# Designing a nanobody against translation initiation factor 2

The target is translation initiation factor 2 from Bacillota, possibly a single domain of it.

Target sequence: MATTIYESVKNSLIALFRGRWPAFDVFCEDIDKTQEGGRTELEDYIYLDIIPAGNRTVGSGHVDRSILVDAAVHTKGESSGEYLKMAQELDGLLRPVFRFTDQGEARAVTVPDLSFKTVDKLLHCSFTLSFRDSIGEPEAPPFMEELETAVKTNERA

Starting nanobody sequence: QVQLAESGGGLVQAGGSLRLSCAASGRNVKHERLGWFRQAPGKERDFVAGIDSGDGITYYADSVKGRFTITRDNYKNTLYLQMDSLKPEDTAVYYCKGLFKDGNTRFNFRVWGQGTLVTVSS

Predicted complex (target, then binder):
């Protein structure tokens, strides 16, 4: 089963953050506290919230996708100084271009801006990934099959 | 319930080697992120080494890079830390940590081992 474009973005963001902050837990789903010790609020982590925000069909078998990302950062110290340093590093990691791999192919998406906000002792970094993607290869009537294959093959060239 | 159990700690002279093991039960380690941390007396718990799920990319703290090697044996469901060229400043309790996914609730949860003491004498 092929990885979806959303999973590809998620996995690439996780890998990027883990590469820069290998001591941090990076995850997309809430932590089940029944398995944790009593000191989980003292851990370094990044929680990712990834929202498919739009899929607009455009001509030639393509879609414009919009994905909202919020990265909520927690450090053990919860200090504003640490959060300011991390904000600068996040800007360098995510801007001006975020690169990811989707089904073996390299993709690049311009990230024009990041929004930072400290809420409940978490640094929130929010941004939108907007890019054009191909519609999958549908099962078509015989007379249409050749045209759709040709469109899919040429969309990346 | 997921459990992690470390072993292989002990006393070793500077320049020596040890191999730590972290045996997992209740979950396969193949698809999970795992790591080693250490806590020296009077200090905070620090990252030592990690190994990602999937492709198995490894990460190391600068203080151990080139001397320590993290590996995973999926057949034995065990994480290893090979520690070479040990120094007195490597003296610490070493902890295994995993971030696991609960298939039923789809939540992530953290598991820590009990720790194993490594003492490096000068």
């Amino acid at each position: 089963m092929a990885t979806t474009i959303y999973e590809s973005v998620k996995n690439s963001l996780i890998a990027l953050f883990r590469g820069r902050w290998p001591a941090f837990d990076v995850f997309c789903e809430d932590i089940d506290k029944t398995q944790e010790g009593g000191r989980t609020e003292l851990e370094d982590y990044i929680y990712l919230d990834i929202i498919p925000a739009g899929n607009r069909t455009v001509g030639s078998g393509h879609v414009d996708r919009s994905i909202l990302v919020d990265a909520a950062v927690h450090t053990k110290g919860e200090s504003s100084g640490e959060y300011l340093k991390m904000a600068q590093e996040l800007d360098g990691l995510l801007r001006p271009v975020f690169r990811f791999t989707d089904q073996g192919e390299a993709r690049a998406v311009t990230v024009p801006d990041l929004s930072f906000k400290t809420v409940d002792k978490l640094l929130h970094c929010s941004f939108t990934l907007s890019f054009r993607d191909s519609i999958g290869e549908p099962e078509a009537p015989p007379f249409m099959e050749e045209l759709e294959t040709a469109v899919k093959t040429n969309e990346r060239a | 319930q997921v459990q992690l159990a470390e072993s292989g700690g002990g006393l070793v002279q500077a320049g020596g080697s040890l191999r730590l093991s972290c045996a997992a039960s209740g979950r396969n380690v193949k698809h999970e992120r795992l790591g080693w941390f250490r806590q020296a007396p009077g200090k905070e718990r620090d990252f030592v080494a990690g190994i990602d799920s999937g492709d198995g990319i490894t990460y190391y703290a600068d203080s151990v890079k080139g001397r320590f090697t993290i590996t995973r044996d999926n057949y034995k469901n065990t994480l290893y830390l090979q520690m070479d060229s040990l120094k007195p400043e490597d003296t610490a309790v070493y902890y295994c940590k995993g971030l696991f996914k609960d298939g039923n609730t789809r939540f992530n949860f953290r598991v820590w081992g009990q720790g194993t003491l490594v003492t490096v004498s000068s």

The target's site runs from helical Arg18 through a loop at Pro22, a strand bearing Asp25 and Phe27, and an acidic loop containing Glu29, Asp30 and Asp32, to helical Gln35 and Glu36. Each chain is numbered sequentially, without an antibody scheme, and all mutations are in the binder. Every structure and outcome here is computed rather than measured.

## Candidate 1

Problem: Binder Phe107, in CDR3, rests against target Asp30 and Asp32. Does F107P affect binding?

Solution: It seems to: predicted binding weakens, so the starting design remains the running best. No reliable bound structure emerges. Proline removes the aromatic ring and may distort the loop.

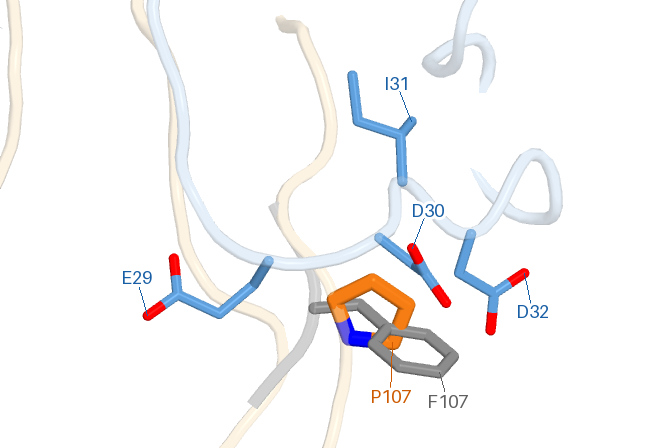
F107P near target Asp30 and Asp32, with the old side chain gray, the new one orange and target residues blue. The close-ups each come from a single predicted structure, whose polar contacts are dashed; a bond that most other predictions lack is treated as absent in the text.

## Candidate 2

Problem: In the binder's CDR3, Leu99 contacts target Asp25, and Arg106 grazes target Glu29. Does L99F+R106H leave binding intact?

Solution: No, it impairs predicted binding. The binder's placement is uncertain, and this pair alone cannot show which mutation is responsible.

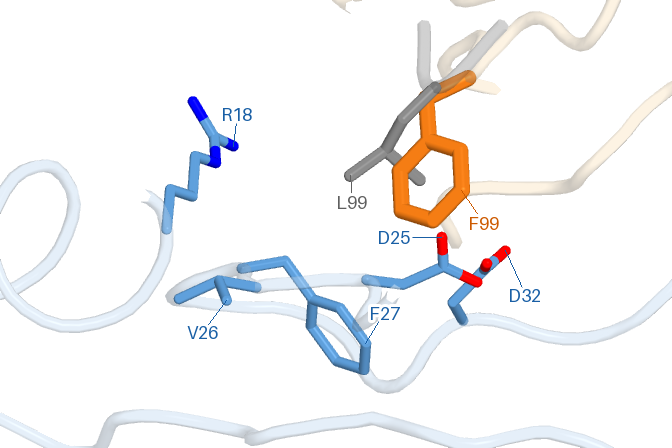
L99F near target Asp25 and Phe27.

## Candidate 3

Problem: Binder Arg33, in CDR1, lies against the similarly charged target Arg18. Is R33P at least as good as the running best?

Solution: No, it is predicted to fall short, with no dependable binding geometry. Proline's backbone constraints may outweigh any relief from repulsion.

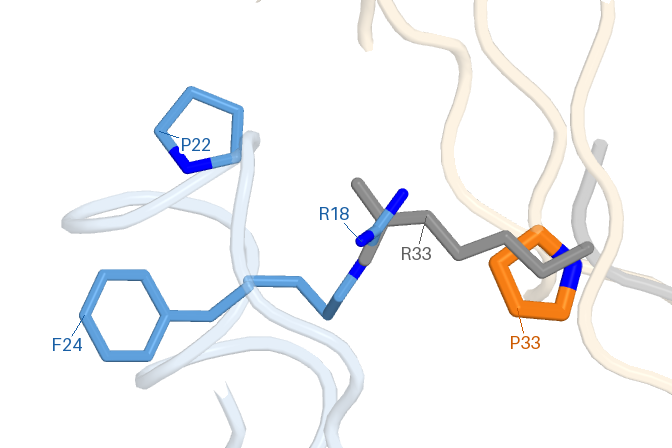
R33P near target Arg18 and Pro22.

## Candidate 4

Problem: Binder Asp52, in CDR2, forms a salt bridge with target Arg18. Binder Asn108, in CDR3, hydrogen-bonds to the target backbone at Glu29, Asp30 and Asp32. Is binding worse or better with D52E+N108D?

Solution: Worse, the prediction says, leaving the new contacts unresolved. Binder Asp108 might be repelled by the acidic loop, though either mutation could contribute.

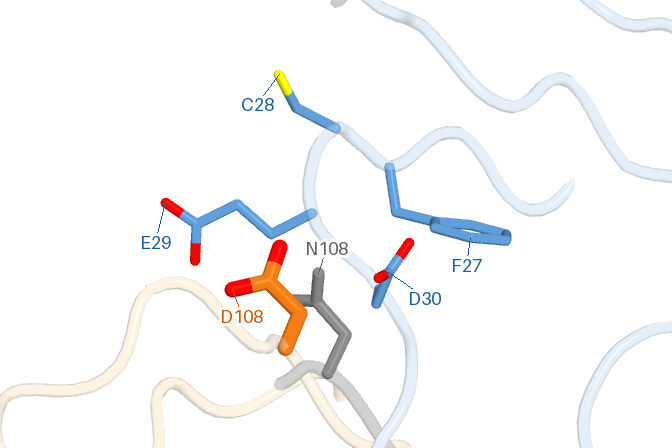
N108D near target Glu29 and Asp30.

## Candidate 5

Problem: Binder Asp52 pairs with target Arg18, while binder Phe107 leans on the acidic loop. How would D52F+F107Y change engagement?

Solution: It weakens modelled engagement, and no clear arrangement emerges. Losing the charge pair or accommodating a new hydroxyl could be costly.

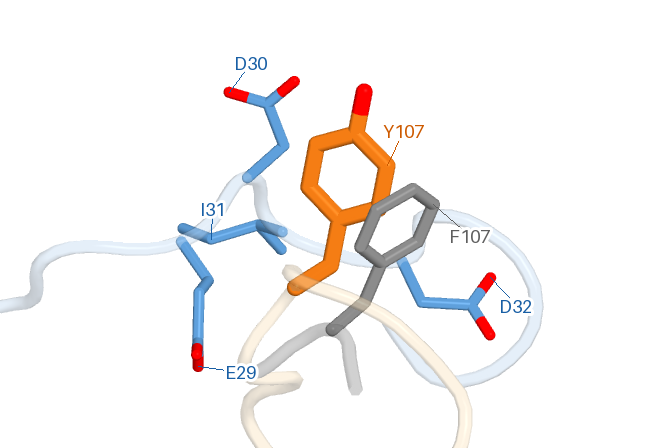
F107Y, overlaid on the earlier design's pose, near target Asp30 and Asp32.

## Candidate 6

Problem: Binder Arg33 meets target Arg18, and binder Asn108 holds the acidic loop's backbone. How does R33T+N108G stack up against the running best?

Solution: Behind it in predicted binding, without a trustworthy placement. Glycine may loosen CDR3, but its effect cannot be separated from threonine's.

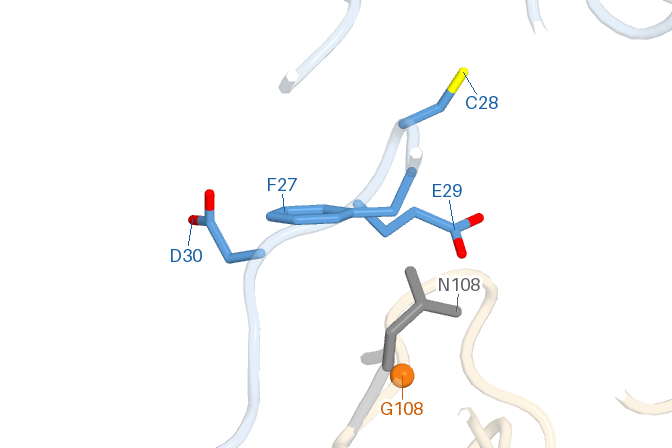
N108G, overlaid on the earlier design's pose, near target Cys28 and Glu29.

## Candidate 7

Problem: Binder Arg110, in CDR3, forms salt bridges with target Asp25 and Glu36 and touches target Glu43. Does R110S affect binding?

Solution: It seems to: computed binding weakens. The new contacts are uncertain, but short, neutral serine probably cannot replace arginine among these acids.

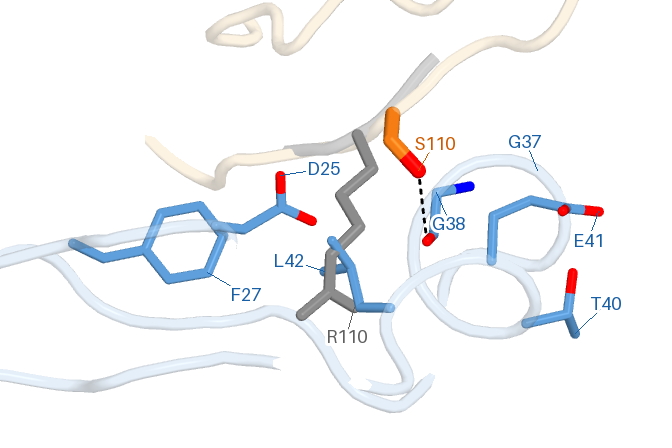
R110S near target Asp25, Phe27 and Thr40.

## Candidate 8

Problem: Binder Asp52 and Leu99 contact target Arg18 and Asp25, respectively. Does D52G+L99T leave binding intact?

Solution: No, predicted binding suffers, and the complex is poorly defined. The lost charge, the reduced hydrophobic bulk or both may matter.

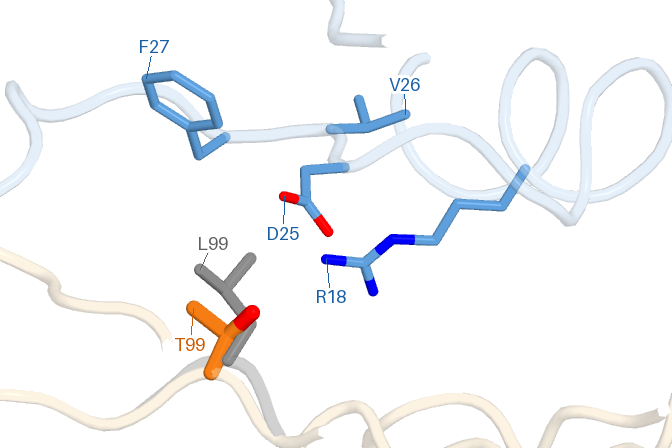
L99T, overlaid on the earlier design's pose, near target Asp25 and Phe27.

## Candidate 9

Problem: Binder Arg33 still faces target Arg18, and binder Asn108 still bonds to the acidic loop. Does R33Y+N108Q clear the bar set by the running best?

Solution: Yes, and surpasses it in predicted binding, so both mutations carry forward. Binder Tyr33 lies against target Arg18 and hydrogen-bonds to the backbone of target Pro22. Binder Gln108 keeps the loop bonds, adds one to target Cys28's backbone, and contacts target Phe27 and Glu29.

Elsewhere, binder Asp52 and Arg110 gain packing against target Arg18 and Phe27, respectively, while binder Lys97 loses its salt bridge to target Glu43. Reduced repulsion and glutamine's longer reach may both help; neither is tested alone.

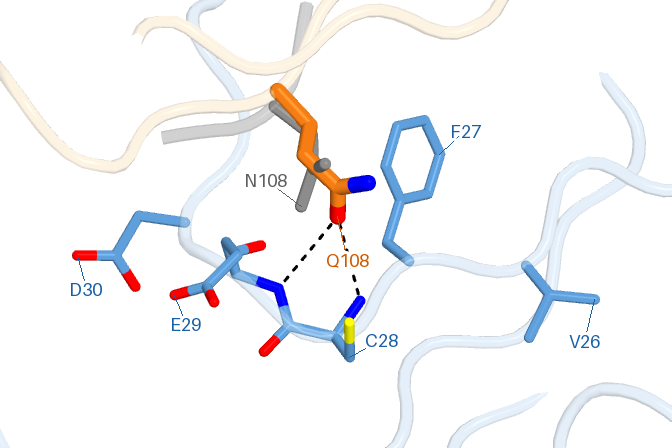
N108Q near target Phe27, Cys28 and Glu29.

## Candidate 10

Problem: Binder Tyr59, in CDR2, covers target Arg18, Gly19 and Pro22, and binder Leu99 now touches target Phe27. Is binding worse or better with Y59F+L99F?

Solution: Worse in the prediction, with no settled geometry. Both candidates containing L99F fall behind, suggesting crowding, although tyrosine's lost hydroxyl could also matter.

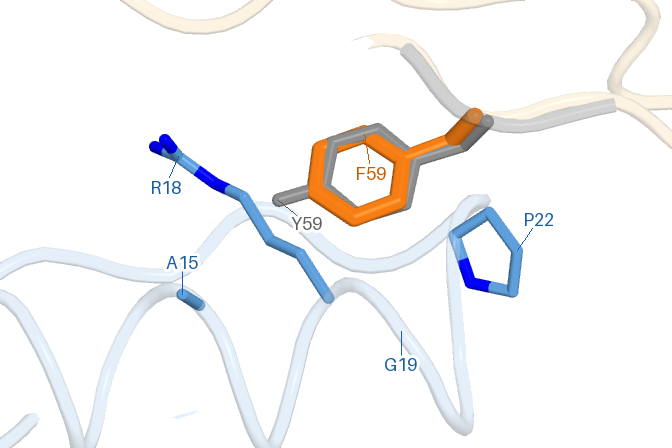
Y59F near target Arg18, Gly19 and Pro22.

## Candidate 11

Problem: Binder Leu99 sits against target Phe27. How would L99V change engagement?

Solution: It leaves predicted engagement about unchanged, so leucine stays. Valine touches target Asp25 and Phe27, suggesting that a smaller aliphatic side chain also fits.

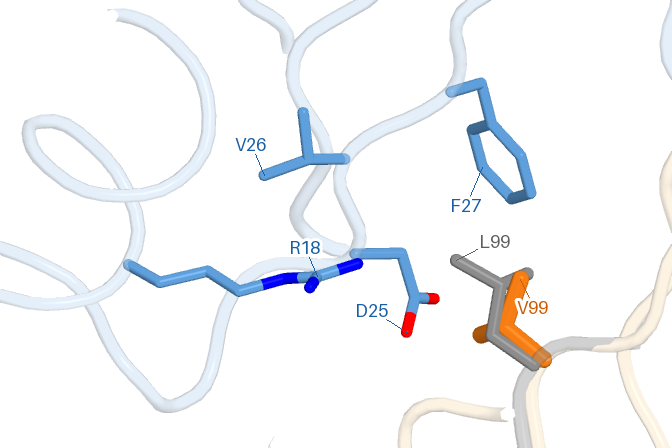
L99V near target Asp25 and Phe27.

## Candidate 12

Problem: Binder Arg106 only brushes target Glu29 and Asp30. How does R106H stack up against the running best?

Solution: Far ahead in predicted binding, and it becomes the running best. Histidine merely grazes target Glu29, so its own contacts do not explain the gain. Binder Tyr33 and Phe109 gain packing against target Pro22 and Asp32, respectively, perhaps through a shift in seating. In hindsight, L99F looks the likelier problem in candidate 2, though the background differed.

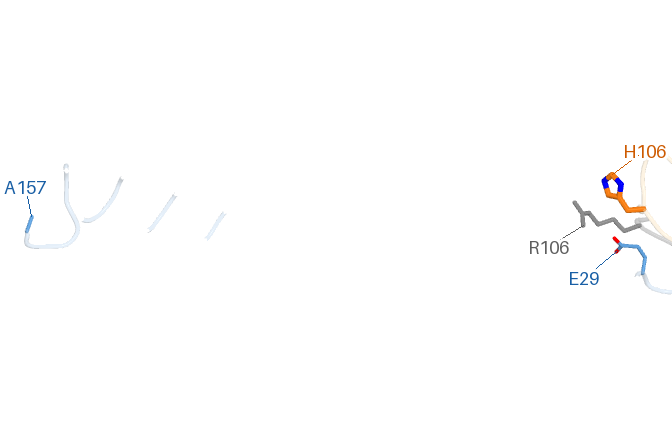
R106H near target Glu29 and Ala157.

## Candidate 13

Problem: Binder Phe109, in CDR3, presses against target Asp32 and Gln35. Does F109Y affect binding?

Solution: It seems to: predicted binding weakens greatly. Tyrosine keeps contact with target Gln35 but loses target Asp32. Binder Tyr33 also loses its packing with target Pro22, although binder Lys101 gains some with target Glu29. The added hydroxyl may fit poorly and displace the ring.

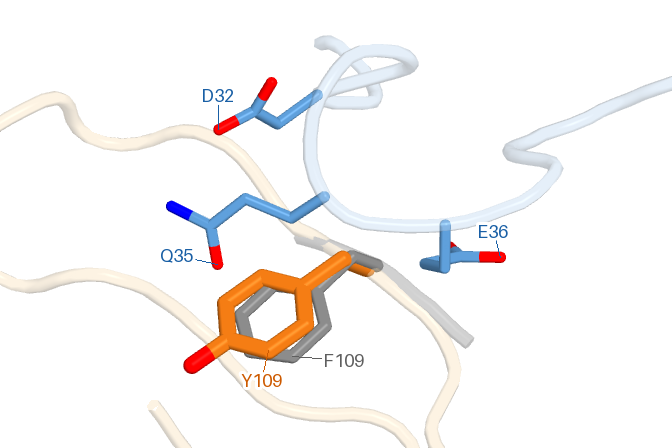
F109Y near target Asp32, Gln35 and Glu36.

## Candidate 14

Problem: Binder Glu32, in CDR1, scarcely reaches target Arg18. Does E32D leave binding intact?

Solution: Yes, predicted binding is essentially untouched, and the mutation is not kept. The new aspartate forms a salt bridge with target Arg18, and binder Arg110 hydrogen-bonds to target Thr40. The cost of shedding water may offset these polar gains.

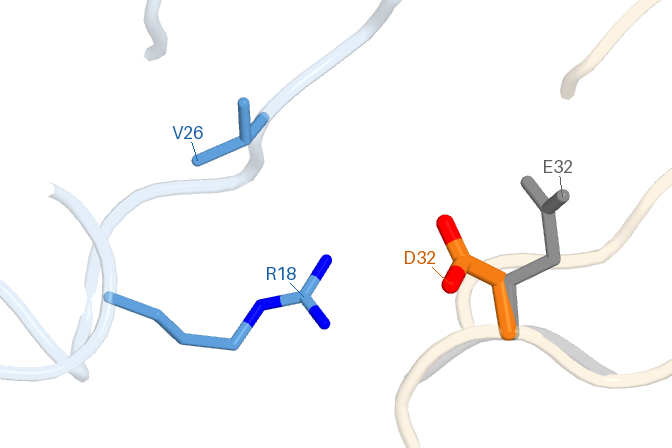
E32D near target Arg18 and Val26.

## Candidate 15

Problem: Binder Asp52 now makes only slight contact with target Arg18. Is D52E at least as good as the running best?

Solution: Yes, it roughly matches it in computed binding, so aspartate stays. Glutamate lies along target Arg18 and forms a salt bridge, apparently without net benefit. This tolerance casts suspicion on N108D in candidate 4.

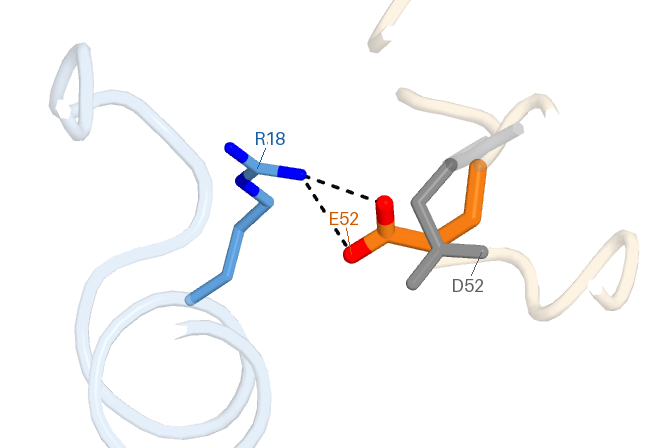
D52E near target Arg18.

## Candidate 16

Problem: Binder His31, in CDR1, makes no consistent contact with the target. Is binding worse or better with H31A?

Solution: Better, by prediction, and the mutation is kept. Alanine makes no lasting contact either, although binder Leu99 gains one with target Asp25. The effect is presumably indirect.

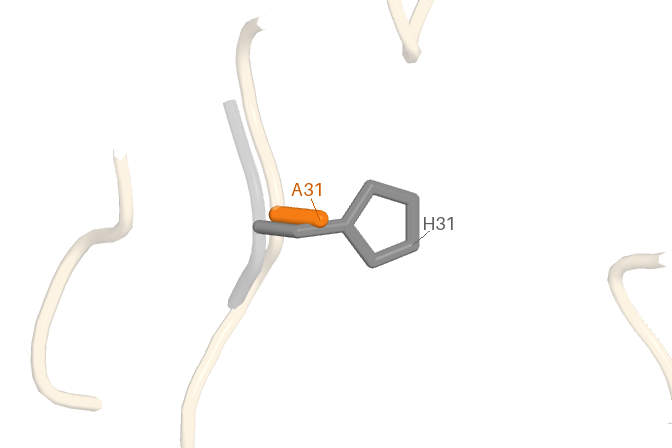
H31A, with no target residue close enough to be drawn.

## What this target wants

The best design overall is H31A+R33Y+R106H+N108Q, predicted to bind far better than the start.

Final sequence: QVQLAESGGGLVQAGGSLRLSCAASGRNVKAEYLGWFRQAPGKERDFVAGIDSGDGITYYADSVKGRFTITRDNYKNTLYLQMDSLKPEDTAVYYCKGLFKDGNTHFQFRVWGQGTLVTVSS

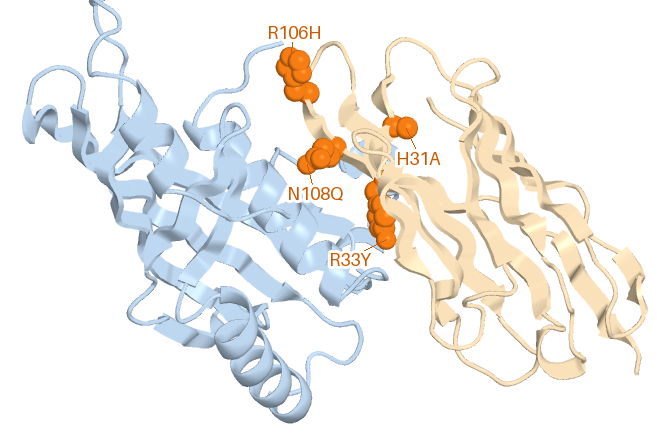
The final complex, with the target pale blue, the binder pale orange and the mutated side chains as orange spheres.

Around target Arg18, Pro22 and Ala23, the predictions favor an aromatic binder surface: Tyr33, Tyr59 and framework Phe37 and Phe47, with either acid at position 52. Target Asp25 and Phe27 suit leucine or valine at binder position 99. Binder Lys97, Lys101 and Arg110 supply positive partners for target Asp25, Glu29 and Glu36.

Along the acidic loop, the predictions favor binder Gln108 bonding to the target backbone, flanked by Phe107 and Phe109. They also favor binder His106 and Ala31 despite little or no direct contact.

They disfavor proline at binder positions 33 and 107, tyrosine at 109 and serine at 110. Phenylalanine at binder position 99 and aspartate or glycine at 108 also look risky, though that evidence comes only from paired mutations.